The target is pyridoxamine 5'-phosphate oxidase.

Target sequence: MDTVERTGTGAPVGSGGLATAERPRASAGLAELTPEESYALLATVPVGRIVYTDHALPAIQPVNFVLDGPDVVFRTAEGSKLAVAASRAVVAFEVDSFDADARSGWSVVLVGRTFEVTEPVERARLLALPLVTFVPGVRDRVIKVVPRIVTGRRILR

Starting nanobody, numbered sequentially along the chain: QVQLVESGGGLVQAGGSLRLSCAASGFTSSSYIIYWYRQAPGKEREWVAAIYSSSGKTRYADSVKGRFTISRDNAKNTVYLQMNSLKPEDTAVYYCNVLEFGDTGELTRYWGQGTQVTVSA

Modelled complex:
């Protein structure tokens, strides 16, 4: 109806177009996730990083994991430093996903106490959870992280 | 302080149905997750279903998926667990559990007293 008298000259004619400067959405940048959003995102990826103390030094190890309710469950090998160092310790567990093309993503950090699950019936139940593994080898020690704090962040384009 | 009271347990034959209720009150946060857990004799508690307070998303353990449904009636502050196609291995004490989130991300867990469900062959 209101036929704008635009010419087909190829060069756009700027006029009061500050509103068209492709201003990002109001929440662009780094935003906090709610704890509920953080838990929903944890279920969408199979790998996290456990952060623990090994001989008074920080250590980080990627592990495949699954959620058992609110708790993180992963396996580790017999004799692993992770199983020894993590038992009954306070650790952090970090999960993230970033899409380089979309320049967006999120990260979640859980802080909580760990323990090894040794009771045979419970261990068998947890070993039956659908844990995705990318590395061959025997990992039959089961570690659970019981979170006490959850925080999450997302990057919005 | 969060308070949880379960009800609706009882004896039912295999193949039957029950609906459990959890009356929940005393929340100090609008952000929490409500779980149903169960504990069979000689076993640890295991989660069976969850519902998120804000989004209403639900999740289920594989052992009950397709048979159990968690739902919430906001007007009554009550969470339900509809249990269909019950099996003897569903026999357990069922617990309502809340994971409440504080302003800085702290988690507090609250447990109800439990309600017994017995499924006879």
């Amino acid at each position: 109806m209101d036929t704008v008298e635009r010419t087909g000259t190829g060069a756009p004619v700027g006029s009061g177009g500050l509103a068209t400067a492709e201003r990002p959405r109001a929440s662009a940048g780094l935003a906090e996730l709610t704890p509920e959003e953080s838990y929903a995102l944890l279920a969408t990826v199979p790998v996290g990083r456990i952060v623990y103390t090994d001989h008074a030094l920080p250590a980080i190890q990627p592990v495949n994991f699954v959620l058992d309710g609110p708790d993180v469950v992963f396996r580790t090998a017999e004799g692993s430093k992770l199983a020894v160092a993590a038992s009954r310790a306070v650790v952090a567990f970090e999960v993230d996903s970033f899409d380089a093309d979309a320049r967006s993503g999120w990260s979640v950090v859980l802080v909580g106490r760990t323990f090894e699950v040794t009771e045979p019936v419970e261990r068998a139940r947890l070993l039956a959870l659908p844990l995705v593994t990318f590395v061959p080898g025997v990992r039959d020690r089961v570690i659970k992280v019981v979170p006490r704090i959850v925080t999450g962040r997302r990057i919005l384009r | 302080q969060v308070q949880l009271v379960e009800s609706g347990g009882g004896l039912v034959q295999a193949g039957g149905s029950l609906r459990l209720s959890c009356a929940a009150s005393g929340f100090t946060s609008s952000s929490y997750i409500i779980y149903w857990y169960r504990q069979a004799p000689g076993k640890e508690r295991e989660w069976v279903a969850a519902i998120y307070s804000s989004s209403g998303k639900t999740r289920y353990a594989d052992s009950v998926k397709g048979r159990f449904t968690i739902s919430r009636d906001n007007a009554k502050n009550t969470v339900y667990l509809q249990m269909n196609s019950l099996k003897p291995e569903d026999t357990a004490v069922y617990y309502c559990n809340v994971l409440e989130f504080g302003d800085t991300g702290e988690l507090t867990r609250y447990w109800g007293q439990g309600t017994q469900v017995t499924v006879s062959a």

All structures and changes in binding described here were predicted by calculation, and none was measured.

Leu107Trp, in the binder's CDR3, was strongly disfavored by the calculation. Leu107 had rested against the target's Tyr39 and the strand from Pro147 to Val150, while its backbone hydrogen-bonded to that of Arg148. With tryptophan, no reliable binding arrangement emerged. The large indole ring was probably too bulky for this space between helix and strand.

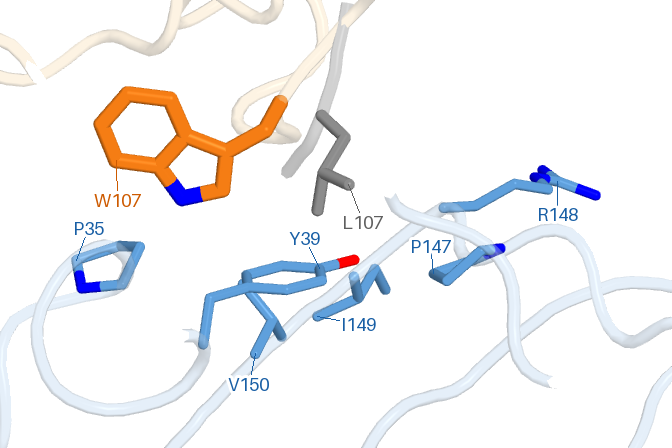
Leu107Trp overlaid on the earlier pose, with the old side chain gray, the new one orange, and target residues including Tyr39 and Pro147 to Val150 blue. Each close-up shows one of several predicted models, with close polar atoms joined by dashes; only those that persist from model to model count as bonds in the text.

The calculation favored Tyr52Phe, in CDR2. Both rings lay against Glu36, Tyr39 and Ala40 on a target helix, although the binder's position shifted. Tyrosine's hydroxyl had made no hydrogen bond to the target, so removing it may have spared the cost of shielding a polar group from water. This variant became the best design so far.

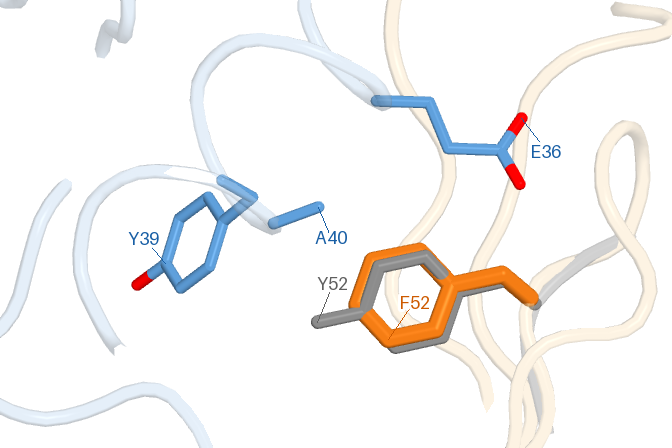
Tyr52Phe beside the target's Glu36, Tyr39 and Ala40.

Gly105Tyr, in CDR3, was disfavored. The tyrosine kept glycine's backbone hydrogen bonding with the target's Val150, added a hydrogen bond to Glu32, and leaned on Glu32 and Thr151. The binder moved, however: its Leu107 picked up contact with Tyr39, while its framework residue Trp47 lost a hydrogen bond to Asp68. New contacts around an edit evidently need not improve the interface as a whole.

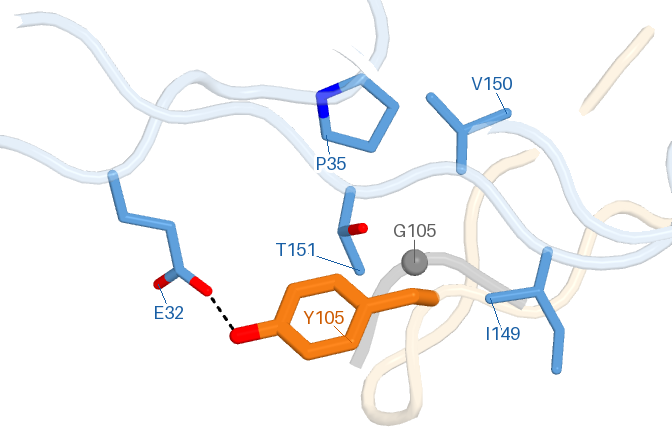
Gly105Tyr with the target's Glu32, Pro35, Ile149, Val150 and Thr151.

Lys57Leu, in CDR2, was favored by the calculation. The lysine had made no consistent contact with the target, whereas leucine settled against Ala40, and the binder's Leu107 also gained contact with Tyr39. A nonpolar side chain plausibly suited alanine's methyl group better than a flexible, charged one did. The best design so far now carried Phe52 and Leu57.

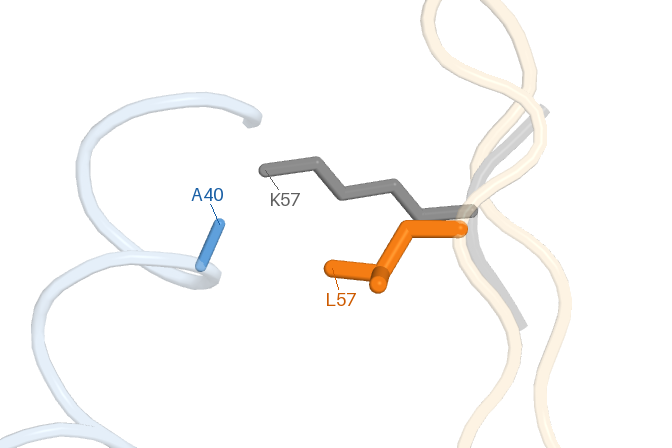
Lys57Leu next to the target's Ala40.

In CDR1, Ser30Leu was disfavored. Serine and leucine alike only grazed the target's Glu36, so the edit added a hydrophobic group with almost nothing to cover. Elsewhere, the binder's Glu44 came close to the target's Glu119, bringing two negative charges together. That may have contributed, though the contacts did not show how the edit would cause it.

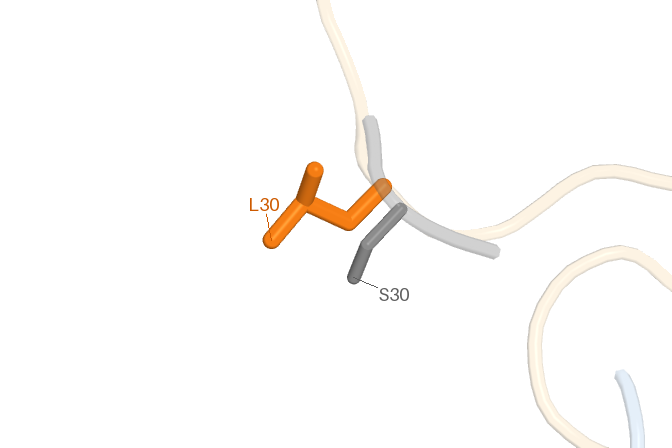
Ser30Leu, with no target residue near enough to be drawn.

The calculation disfavored Gly105Ala. Backbone hydrogen bonding with the target's Val150 survived, but the methyl group found no new partner, and the binder's Leu107 lost its contact with Pro147. Since tyrosine had also fared worse here, glycine's flexibility or lack of a side chain may have helped CDR3 lie properly along the target strand.

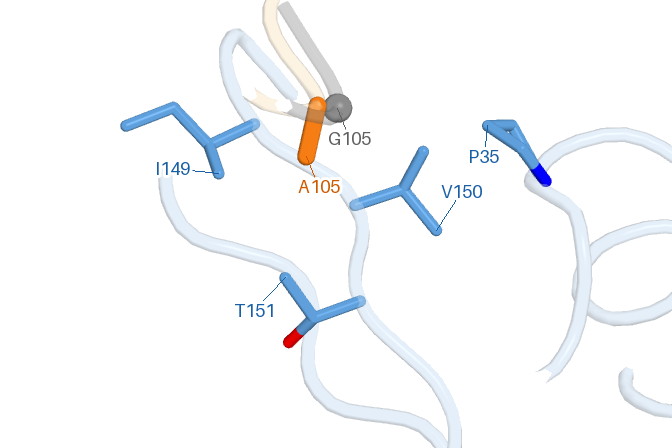
Gly105Ala near the target's Pro35 and Ile149 to Thr151.

Ser53Thr, in CDR2, was strongly disfavored. Ser53 had hydrogen-bonded to the target's Glu36 through both its backbone and its side chain. Threonine also has a hydroxyl, yet the complex could no longer be modelled with confidence. Its branch at the beta carbon, right beside the backbone, may have disturbed the loop's shape around the glutamate.

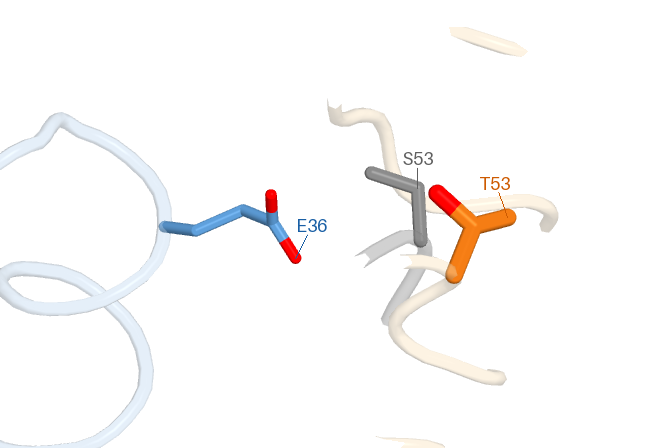
Ser53Thr superimposed on the earlier pose, beside the target's Glu36.

Phe52His/Phe101Leu was strongly disfavored by the calculation and gave no dependable model of the complex. The binder's Phe52 had covered Glu36, Tyr39 and Ala40 of the target, while Phe101, in CDR3, had covered Pro35, Glu36, Tyr39 and Val150. One edit made a ring smaller and more polar, and the other removed a ring altogether. This variant alone could not separate their effects.

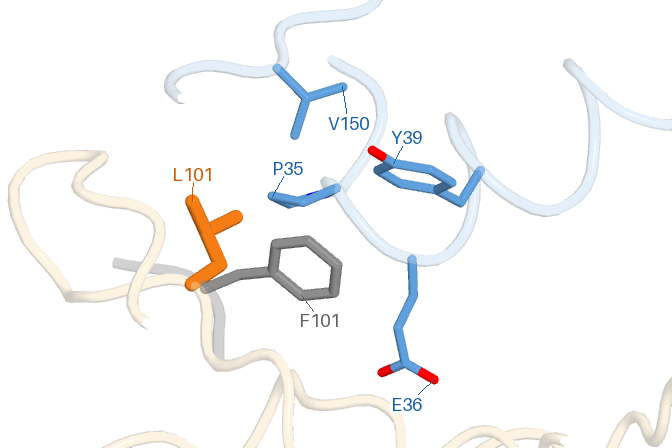
Phe101Leu from the double variant, placed on the earlier pose with the target's Pro35, Glu36, Tyr39 and Val150.

Phe101Leu by itself was also strongly disfavored, again without a reliable pose. Phe101 had spanned the target's helix and Val150 on the neighboring strand, and leucine, though hydrophobic, probably lacked the reach and flat face to do the same. This edit was enough to account for the preceding result, which left the effect of histidine at position 52 unknown.

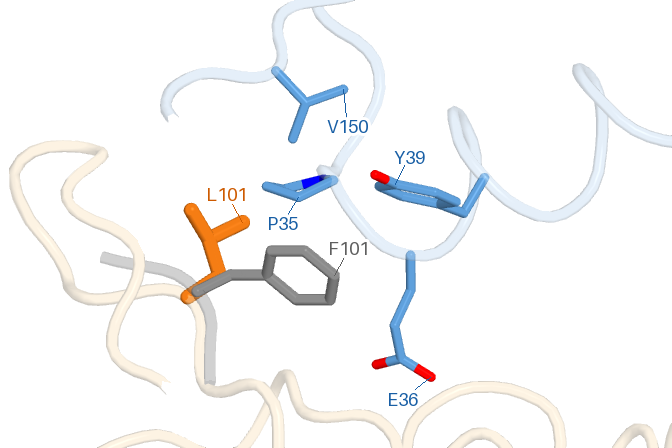
Phe101Leu alone, overlaid on the earlier pose among the target's Pro35, Glu36, Tyr39 and Val150.

The calculation strongly disfavored Phe52Asn/Gly105Leu, for which it found no convincing placement of the binder. Asparagine replaced the ring on the target helix with a small polar amide, while leucine added bulk where glycine had paired with the backbone of Val150. Either could have been harmful, and neither edit was tested on its own.

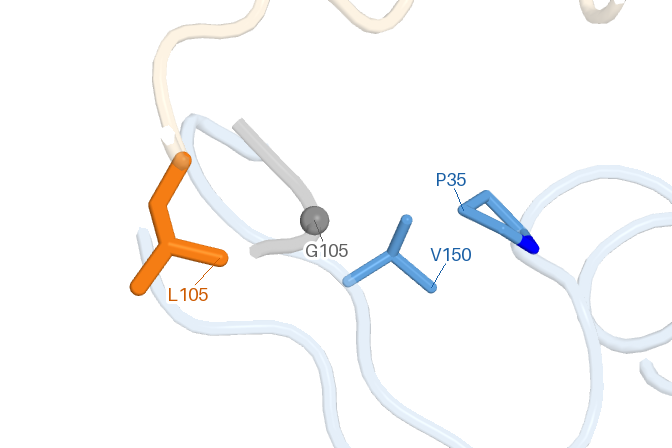
Gly105Leu from the double variant, set on the earlier pose near the target's Pro35 and Val150.

Ser30Lys/Gly105Tyr was disfavored. Like the serine before it, the binder's Lys30 only brushed the target's Glu36, and it also grazed Val13, forming no salt bridge. Tyr105 kept the backbone link to Val150, hydrogen-bonded to Glu32, and rested on Glu32 and Pro35. The result agreed with the earlier test of Gly105Tyr, but did not isolate the lysine's effect.

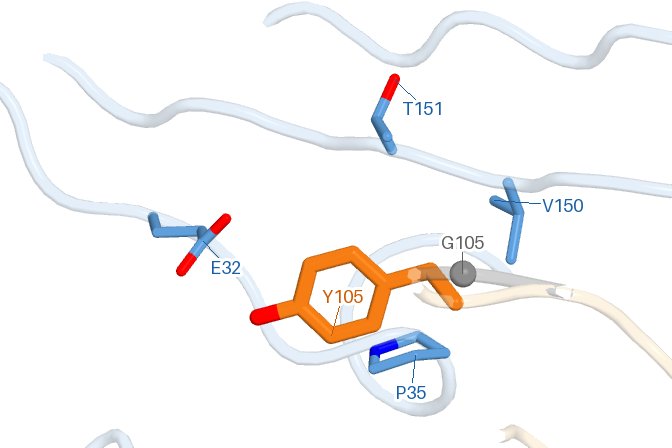
Gly105Tyr with the target's Glu32, Pro35, Val150 and Thr151, the previous binder overlaid on the new pose.

Leu99Pro, in CDR3, was strongly disfavored by the calculation. In the best design so far, Leu99 had touched the target's Tyr39, but with proline no trustworthy complex was obtained. Proline has a shorter reach, restricts backbone rotation and lacks an amide hydrogen. It may therefore have distorted the base of the loop that carried Phe101 and Leu107.

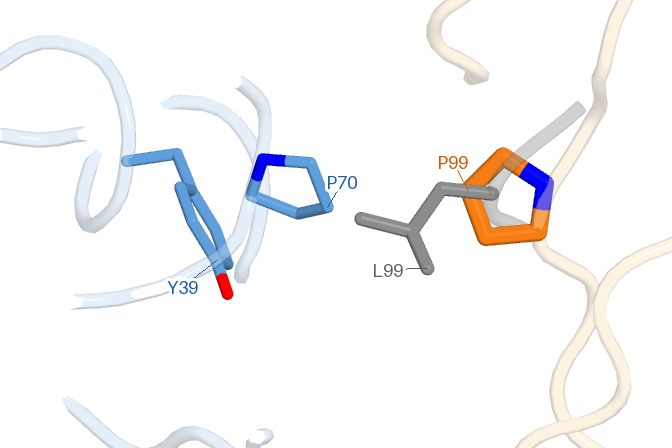
Leu99Pro superimposed on the earlier pose, with the target's Tyr39 and Pro70.

The calculation favored Ser53His/Leu107Ile. His53 kept the backbone hydrogen bond to the target's Glu36 but gave up the one made by serine's side chain. Ile107 stayed against Pro147 to Val150 and retained backbone bonding with Arg148, although both it and the binder's Leu99 lost contact with Tyr39. Meanwhile, the binder's Arg109 gained a hydrogen bond to the backbone of Pro147.

Isoleucine tends to suit extended backbones, so it may have seated CDR3 better along the strand, but neither edit could be credited separately. The tolerance of histidine also suggested that threonine's problem at position 53 had been shape rather than size. Both edits joined Phe52 and Leu57 in the best design so far.

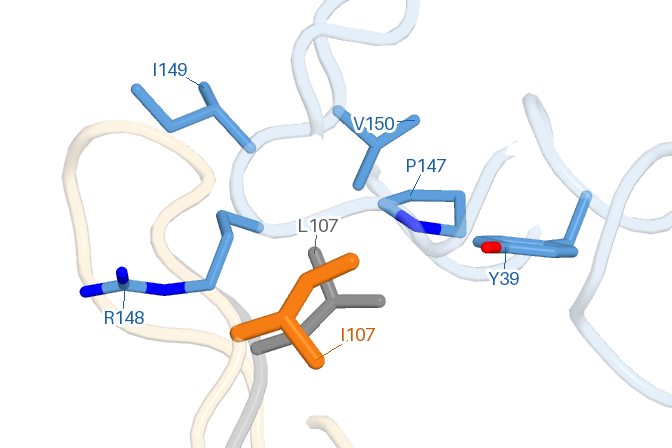
Leu107Ile from the double variant, alongside the target's Tyr39 and Pro147 to Val150.

Phe101Leu, tried in this new background, was strongly disfavored. This time a pose was obtained, and the binder had shifted. Leucine still touched the target's Pro35 and Glu36 but no longer reached Tyr39 or Val150, and the binder's Ser31 lost its hydrogen bond to Glu36. This supported the idea that the ring was needed to span helix and strand.

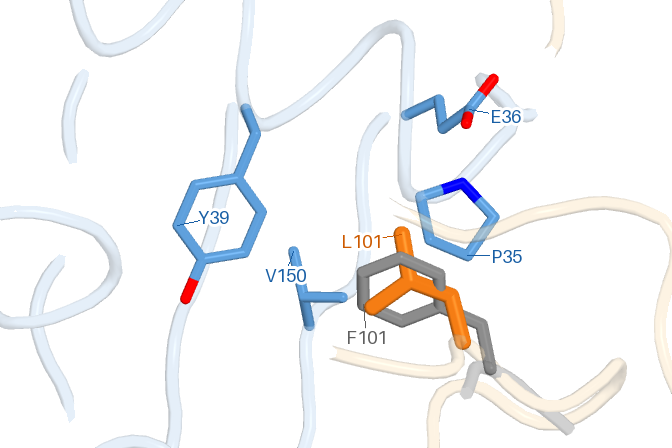
Phe101Leu with the target's Pro35, Glu36, Tyr39 and Val150.

Ile107Asp was strongly disfavored by the calculation, leaving the binder without a credible pose. Isoleucine had covered a largely nonpolar stretch of the target, including Pro147, Ile149 and Val150. Aspartate would have put a short, charged side chain there, probably at a high cost in lost hydration. The target's nearby Arg148 apparently offered too little compensation.

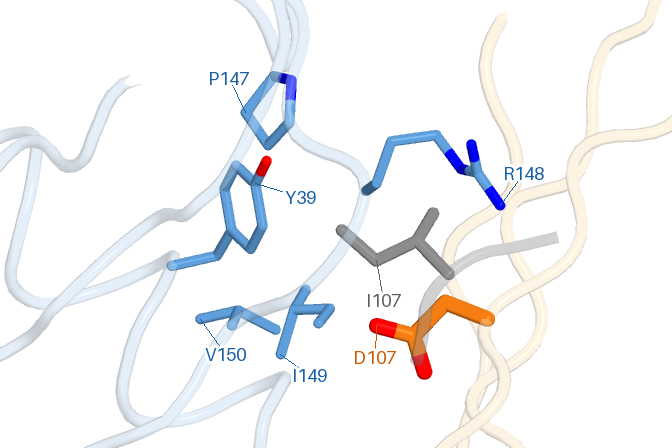
Ile107Asp overlaid on the earlier pose, near the target's Tyr39 and Pro147 to Val150.

The calculation strongly disfavored Phe101Ile. Isoleucine kept contact with the target's Pro35, Tyr39 and Val150 but lost Glu36. The binder's Ser31 again lost its hydrogen bond to Glu36, and Ile107 no longer touched Ile149. Leucine and isoleucine thus each reproduced only part of the ring's coverage, suggesting that hydrophobicity without the right size and shape was insufficient.

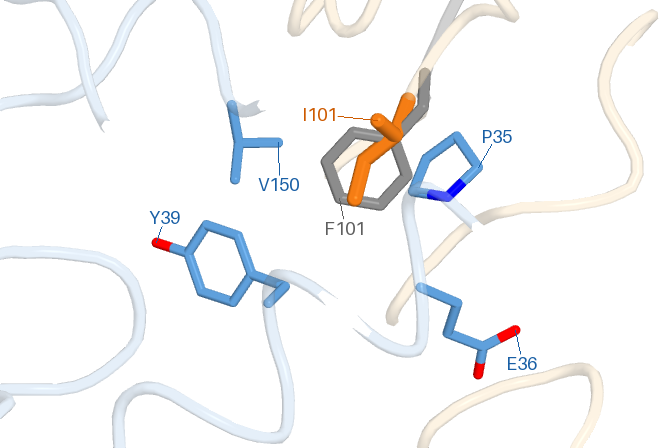
Phe101Ile among the target's Pro35, Glu36, Tyr39 and Val150.

The best design overall carried Tyr52Phe/Ser53His/Lys57Leu/Leu107Ile. It was strongly favored over the starting nanobody by the calculation, and its interface was modelled with confidence.

Final sequence: QVQLVESGGGLVQAGGSLRLSCAASGFTSSSYIIYWYRQAPGKEREWVAAIFHSSGLTRYADSVKGRFTISRDNAKNTVYLQMNSLKPEDTAVYYCNVLEFGDTGEITRYWGQGTQVTVSA

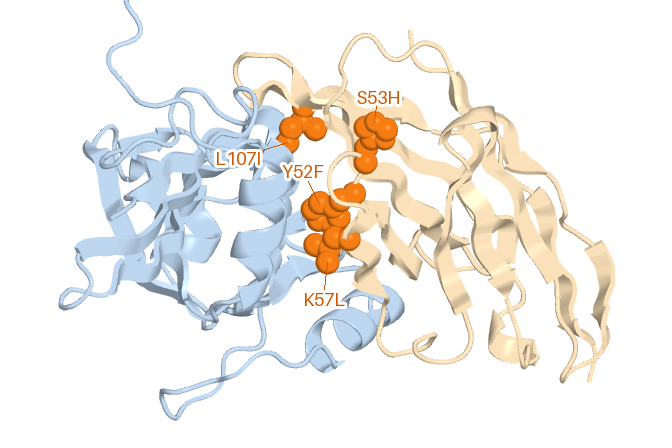
The whole final complex, with the target pale blue, the binder pale orange, and side chains that differ from the start as orange spheres.

On the target helix bearing Pro35, Glu36, Tyr39 and Ala40, the predictions favored aromatic cover from the binder: phenylalanine over tyrosine at position 52, and phenylalanine over leucine or isoleucine at 101. Glu36 accepted hydrogen bonds from the binder's Ser31, Ser54 and the backbone of His53. Leucine was preferred to lysine at 57, although its contact with Ala40 was not evident in the final model.

Along the target strand from Pro147 to Val150, the predictions favored backbone pairing with CDR3, glycine at binder position 105, and a medium-sized aliphatic side chain at 107. The binder's Arg109 added a hydrogen bond to Pro147's backbone and a salt bridge to Asp71. Other modelled contacts went untested by edits: the binder's Ile33 on Tyr39, Tyr35 and Trp47 along Asp68 to Pro70, Lys43 and Glu44 on Val121 and Glu122, and Glu46 paired with Arg125.

The predictions argued against tryptophan or aspartate at binder position 107, proline at 99, threonine at 53, added side chains at 105, and leucine at the peripheral position 30. Above all, they favored keeping the ring at 101 and a close fit along the strand, with nonpolar side chains placed where the target offered a surface to cover.